Biochemist: The target is a TfoX C-terminal domain-containing protein from Shewanella: MNVDKLPGLGPKSTLWLNKIDIVTKDDLEKVGPVLTMIRLEREGFNPGLNMLYALVGAVEGIHWQEVARSRKAELVLALDSARELDKLS

The starting nanobody, numbered sequentially, is: QLQLVESGGGLVQAGGSMRLSCAASGSVYYSLMGWHRQAPGKQRELVAAILEALTYYDDSVKGRFTISRDNTKNTVYLQMNSLKVEDTAVYYCARLESYSFGADIYWGQGTQVTVSS

Structural biologist: All structures and binding effects here are computed, not measured, and may be mistaken.

Biochemist: What does L32N/E52P/Y99W do to the binder?

Structural biologist: Binder Leu32 contacts target Ser81 and Leu85, while Tyr99 has no steady partner. Glu52 lies against target Gly32, Pro33 and Val34 and hydrogen-bonds to the backbone of Val34 and Leu35. The variant is far inferior to the start by the score. It cannot be placed reliably, but proline cannot make those hydrogen bonds, which may contribute.

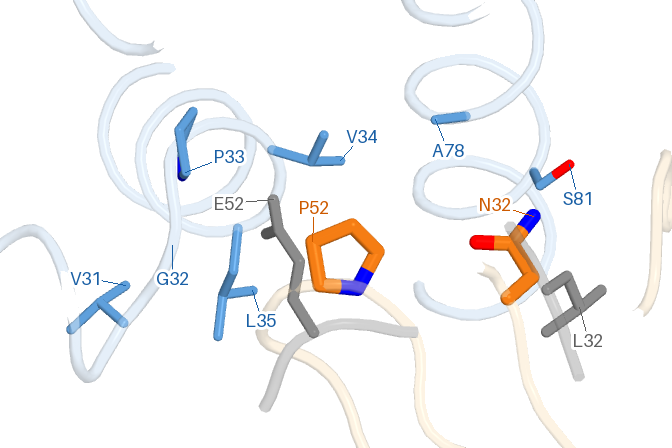
E52P and L32N near target Val31 to Leu35, Ala78 and Ser81, with old side chains gray, new ones orange and target residues blue. Throughout, dashed lines are the polar contacts of just the one model drawn; the discussion ignores those that don't recur across predictions.

Biochemist: And I50Y/A53M/S98T?

Structural biologist: Binder Ile50 has no stable contact, Ala53 meets target Val31, and Ser98 grazes target Ser81. This comes out behind in the prediction. Met53 adds target Lys30, while Tyr50 and Thr98 make only glancing contacts. Binder Leu54 loses target Ala82, perhaps offsetting those additions.

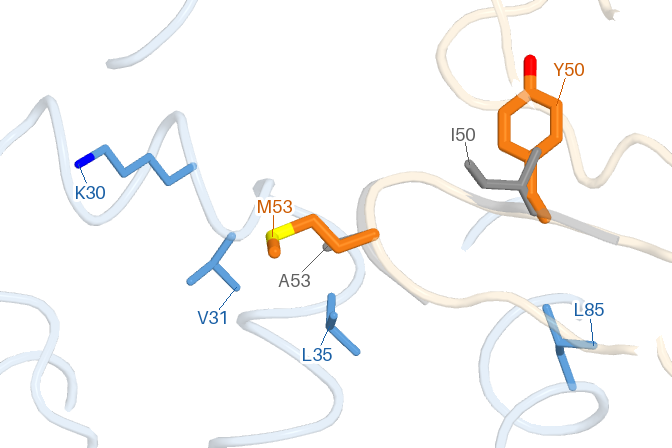
A53M and I50Y with target Lys30, Val31, Leu35 and Leu85.

Biochemist: What about E97S?

Structural biologist: Binder Glu97 rests on target Leu77. Predicted binding is about unchanged. Serine gives up that contact, so it seems dispensable.

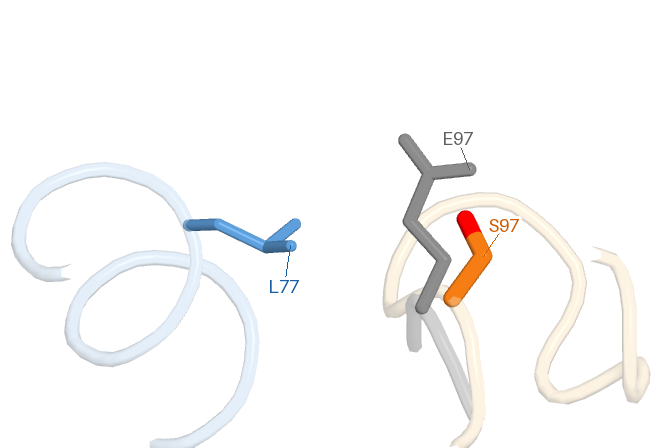
E97S beside target Leu77.

Biochemist: How does Y30F/S98P/Y99G fare?

Structural biologist: In CDR1, Tyr30 sits against target Pro33, Val34, Val56, Glu74 and Leu75 and hydrogen-bonds to Glu60. In CDR3, Ser98 and Tyr99 touch little. The variant is predicted to boost binding and replaces the start as the reference.

Phe30 keeps the packing without the hydrogen bond, Pro98 meets target Leu77 and Asp80, and Gly99 brushes target Glu84. Binder Phe101 now engages Glu84 too, while Glu97 leaves Leu77. Rigid proline beside flexible glycine may reshape CDR3 favorably, but no change can be credited alone.

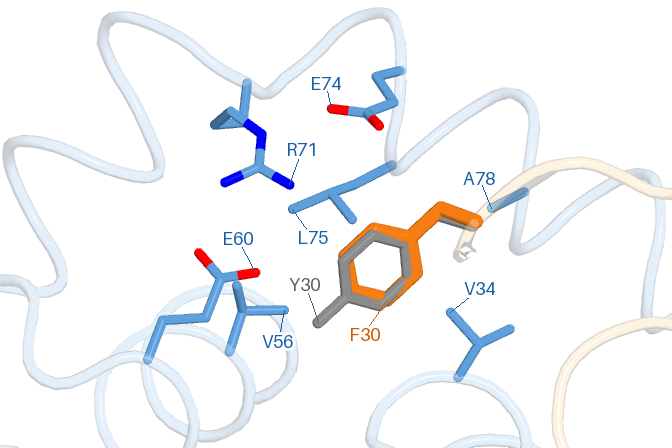
Y30F among target Val34, Val56, Glu60, Glu74 and Leu75.

Biochemist: What happens with L32V?

Structural biologist: Leu32, in CDR1, touches target Ser81 and Leu85. Valine comes out ahead in the prediction and joins the reference. It keeps both contacts, and binder Ala53 gains packing and a backbone hydrogen bond with target Val31, although Leu51 and Leu54 lose target Ala78 and Ala82, respectively. The smaller side chain may let CDR2 settle differently.

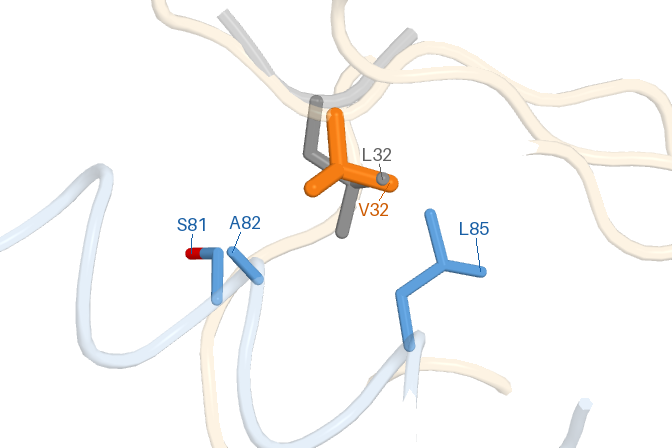
L32V with target Ser81, Ala82 and Leu85.

Biochemist: And L54I/E97H/G99K?

Structural biologist: Binder Leu54 lies against target Leu35, Leu85 and Asp86. Glu97 skims target Ser81 and Glu84, and Gly99's backbone now hydrogen-bonds to that glutamate. By the score, this is about level with the reference, which stays. Ile54 contacts target Leu35, Ala82 and Leu85, while His97 and Lys99 find no steady partners. Another branched aliphatic residue seems to suit this largely nonpolar patch.

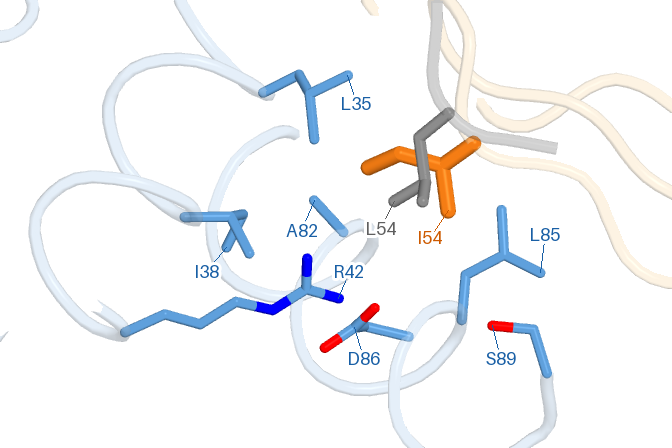
L54I among target Leu35, Ala82, Leu85 and Asp86.

Biochemist: What about Y29K/P98E?

Structural biologist: Binder Tyr29 grazes target Pro33, and Pro98 rests on target Leu77, Asp80 and Ser81. The pair is predicted to diminish binding sharply. Lys29 forms a salt bridge with target Glu60, and Glu98's backbone bonds to Ser81, but its carboxylate approaches target Asp80 and Glu84. Repulsion is a plausible cause, and binder Gly99 also loses its hydrogen bond.

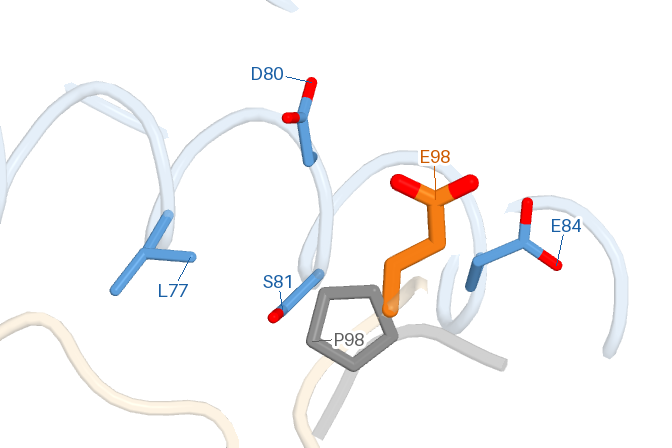
P98E with target Leu77, Asp80, Ser81 and Glu84.

Biochemist: How about L54H/P98H/G99K?

Structural biologist: Binder Leu54 occupies its nonpolar patch, Pro98 lies along the target helix around Asp80, and Gly99 bonds to target Glu84. The variant falls far behind in the prediction. His54 trades target Asp86 for a hydrogen bond to Ser89, His98 contacts target Asp80, Ser81 and Glu84, and Lys99 is disengaged. Binder Ala53 and Thr55 lose backbone bonds to target Val31 and Ser89, suggesting a disturbed CDR2, though the causes are entangled.

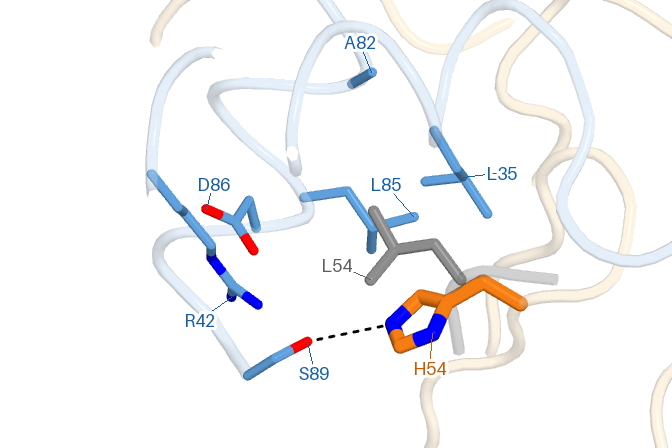
L54H near target Leu35, Leu85, Asp86 and Ser89.

Biochemist: What does V28I do?

Structural biologist: Val28, in CDR1, has no lasting target contact. The prediction hardly moves, probably because isoleucine has none either.

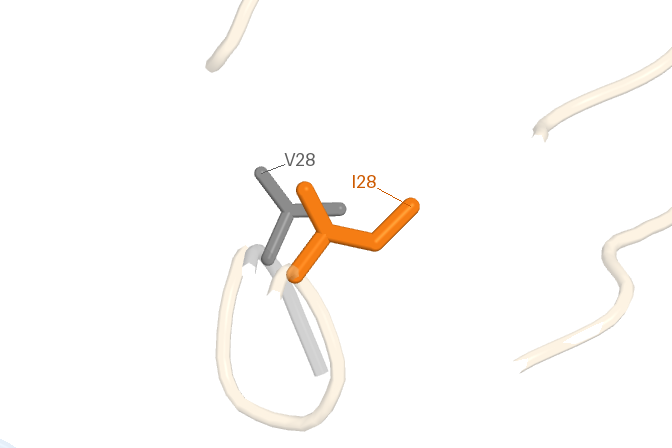
V28I, with no target residue close enough to draw.

Biochemist: And V32H/Y56L?

Structural biologist: Binder Val32 meets target Ser81 and Leu85, and Tyr56 covers target Leu85 and Leu88. By the score, this variant is much inferior. Both replacements keep those partners, and Leu56 adds target Ser89, but binder Ala53 and Thr55 lose their backbone bonds. A bulkier, polar histidine or the missing tyrosine ring could spoil the fit.

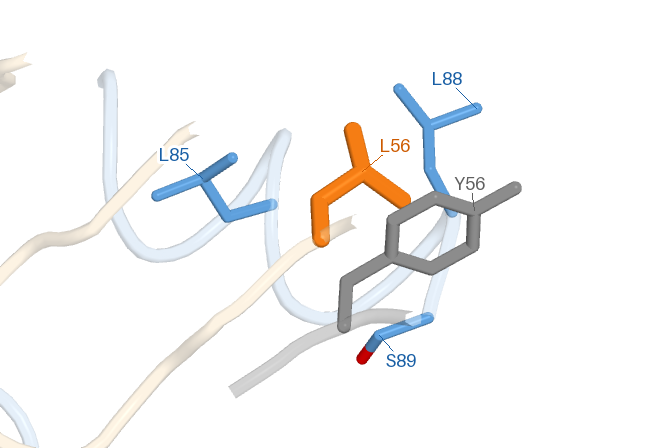
Y56L with target Leu85, Leu88 and Ser89.

Biochemist: What comes of G99K/F101L?

Structural biologist: Binder Gly99 bonds to target Glu84, and Phe101 lies across target Glu84, Leu85 and Leu88. Predicted binding diminishes greatly. Neither new residue holds a contact. Since Lys99 also appears in a roughly neutral variant, losing the aromatic ring is the likelier cause.

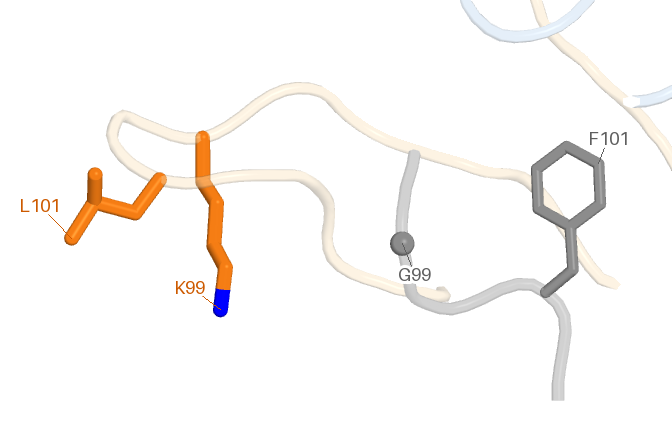
F101L and G99K, with the old binder overlaid on the new pose and no target residue near enough to draw.

Biochemist: And E52D/G102N?

Structural biologist: Binder Glu52 spans target Gly32 to Val34 and bonds to the Val34 and Leu35 backbone, while Gly102 has no steady partner. This comes out behind in the prediction. Asp52 keeps the hydrogen bonds but packs only against Gly32, and Asn102 stays unengaged. Glutamate's extra length may matter, though that change is not isolated.

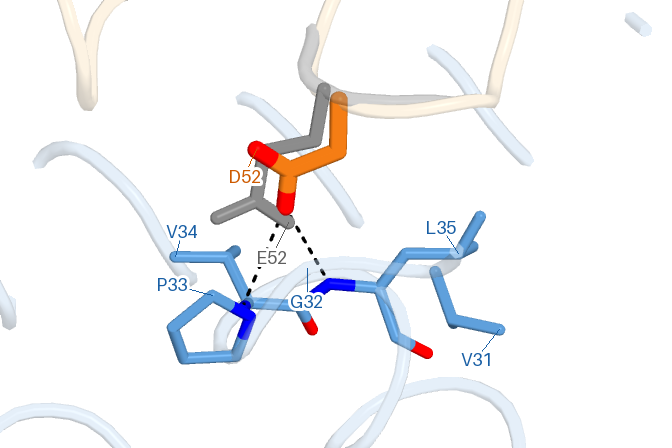
E52D beside target Val31 to Leu35.

Biochemist: What about L54H alone?

Structural biologist: Binder Leu54 contacts target Leu35, Leu85 and Asp86. Histidine is far inferior by the score. It again keeps both leucines and bonds to target Ser89, while binder Ala53 and Thr55 lose their backbone bonds. The new polar contact apparently cannot repay the disruption to CDR2.

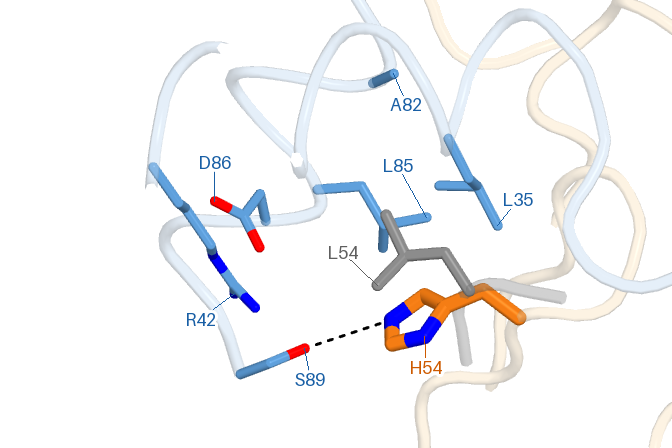
L54H among target Leu35, Ala82, Leu85, Asp86 and Ser89.

Biochemist: How does E97I compare?

Structural biologist: Binder Glu97 only brushes target Ser81 and Glu84. The prediction is roughly a tie, so the reference stands. Ile97 merely grazes Glu84, consistent with a peripheral position.

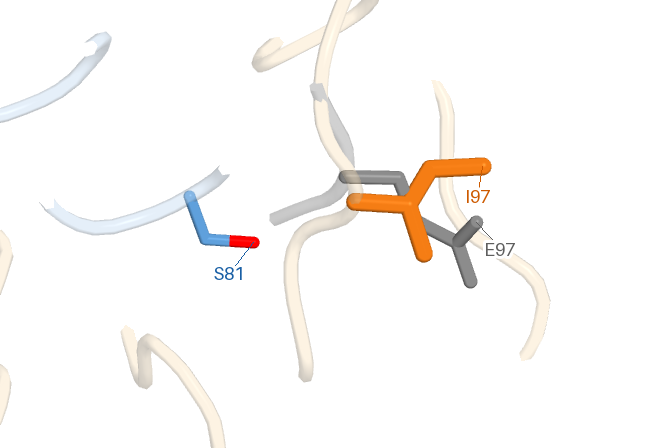
E97I beside target Ser81.

Biochemist: And L54F?

Structural biologist: This replaces the same binder leucine against target Leu35, Leu85 and Asp86. It is predicted to diminish binding strongly. Phe54 retains those partners and adds target Ser89, but binder Leu51 loses target Val34 and Ala53 loses target Val31. The tolerated Ile54 variant shares those losses, so contacts alone do not explain this. With histidine also unfavorable, I suspect rings fit poorly here.

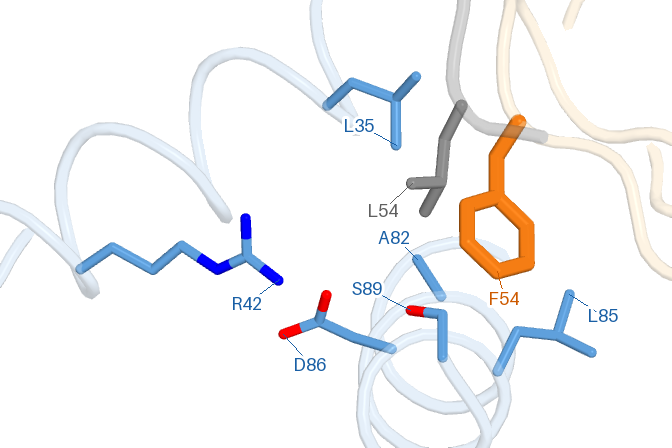
L54F with target Leu35, Leu85, Asp86 and Ser89.

Biochemist: What does S100N/D104A do?

Structural biologist: In CDR3, Ser100 skims target Glu84 and Asp104 has no stable contact. The variant is superior by the score and becomes the reference. Asn100 still only skims Glu84, and Ala104 remains unengaged. Elsewhere, binder Phe30 gains target Ala78, Leu51 exchanges target Val34 for Ala78 and Ser81, and Ala53 releases target Val31. The contacts give no clear explanation, though removing a negative charge might help near this acidic helix.

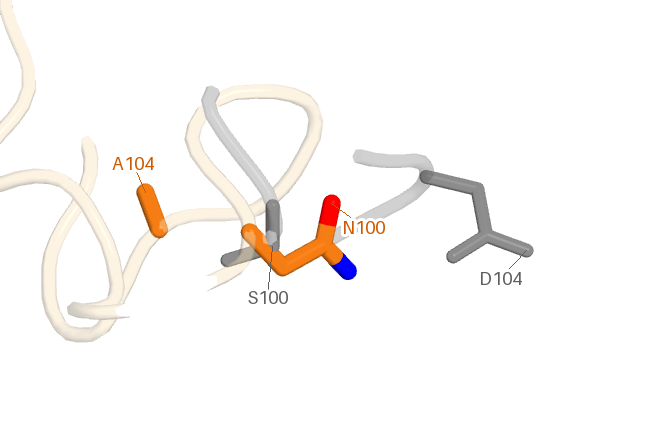
S100N and D104A, with no target residue within drawing distance.

Biochemist: Which design is best overall?

Structural biologist: That one, carrying Y30F/L32V/S98P/Y99G/S100N/D104A. It comes out far ahead of the start in the prediction, with a confidently modelled interface: QLQLVESGGGLVQAGGSMRLSCAASGSVYFSVMGWHRQAPGKQRELVAAILEALTYYDDSVKGRFTISRDNTKNTVYLQMNSLKVEDTAVYYCARLEPGNFGAAIYWGQGTQVTVSS

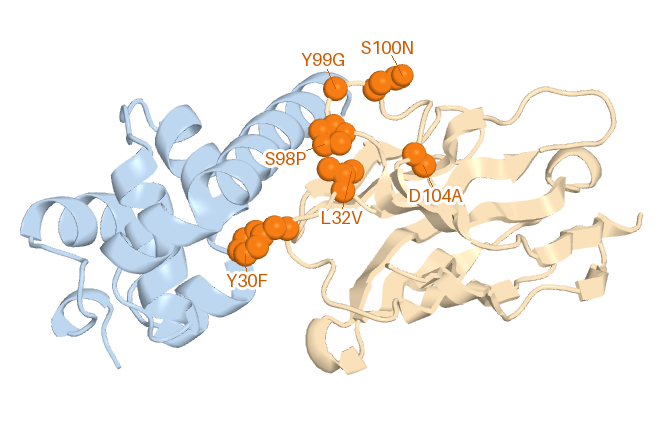
The final complex, with the target pale blue, the binder pale orange and side chains differing from the start as orange spheres.

Biochemist: So what does this target want from a binder?

Structural biologist: The predictions favor nonpolar side chains shaped to its helices. Binder Phe30 supplies a ring against target Val34, Val56 and Leu75, and Phe101 another across target Glu84, Leu85 and Leu88, with Tyr56 also on Leu88. Aliphatic residues suit binder positions 32, 51 and 54, around target Leu35, Ala78, Ala82 and Leu85. Binder Glu52 provides a polar anchor to the backbone of target Val34 and Leu35.

In CDR3, Pro98 with Gly99, and Asn100 with Ala104, belong to favored combinations, while position 97 tolerates varied side chains. The predictions argue against histidine or phenylalanine at binder position 54. Less certainly, because those changes come in groups, they also disfavor a negative charge at 98, histidine at 32, replacing Glu52, and removing the rings at 56 or 101.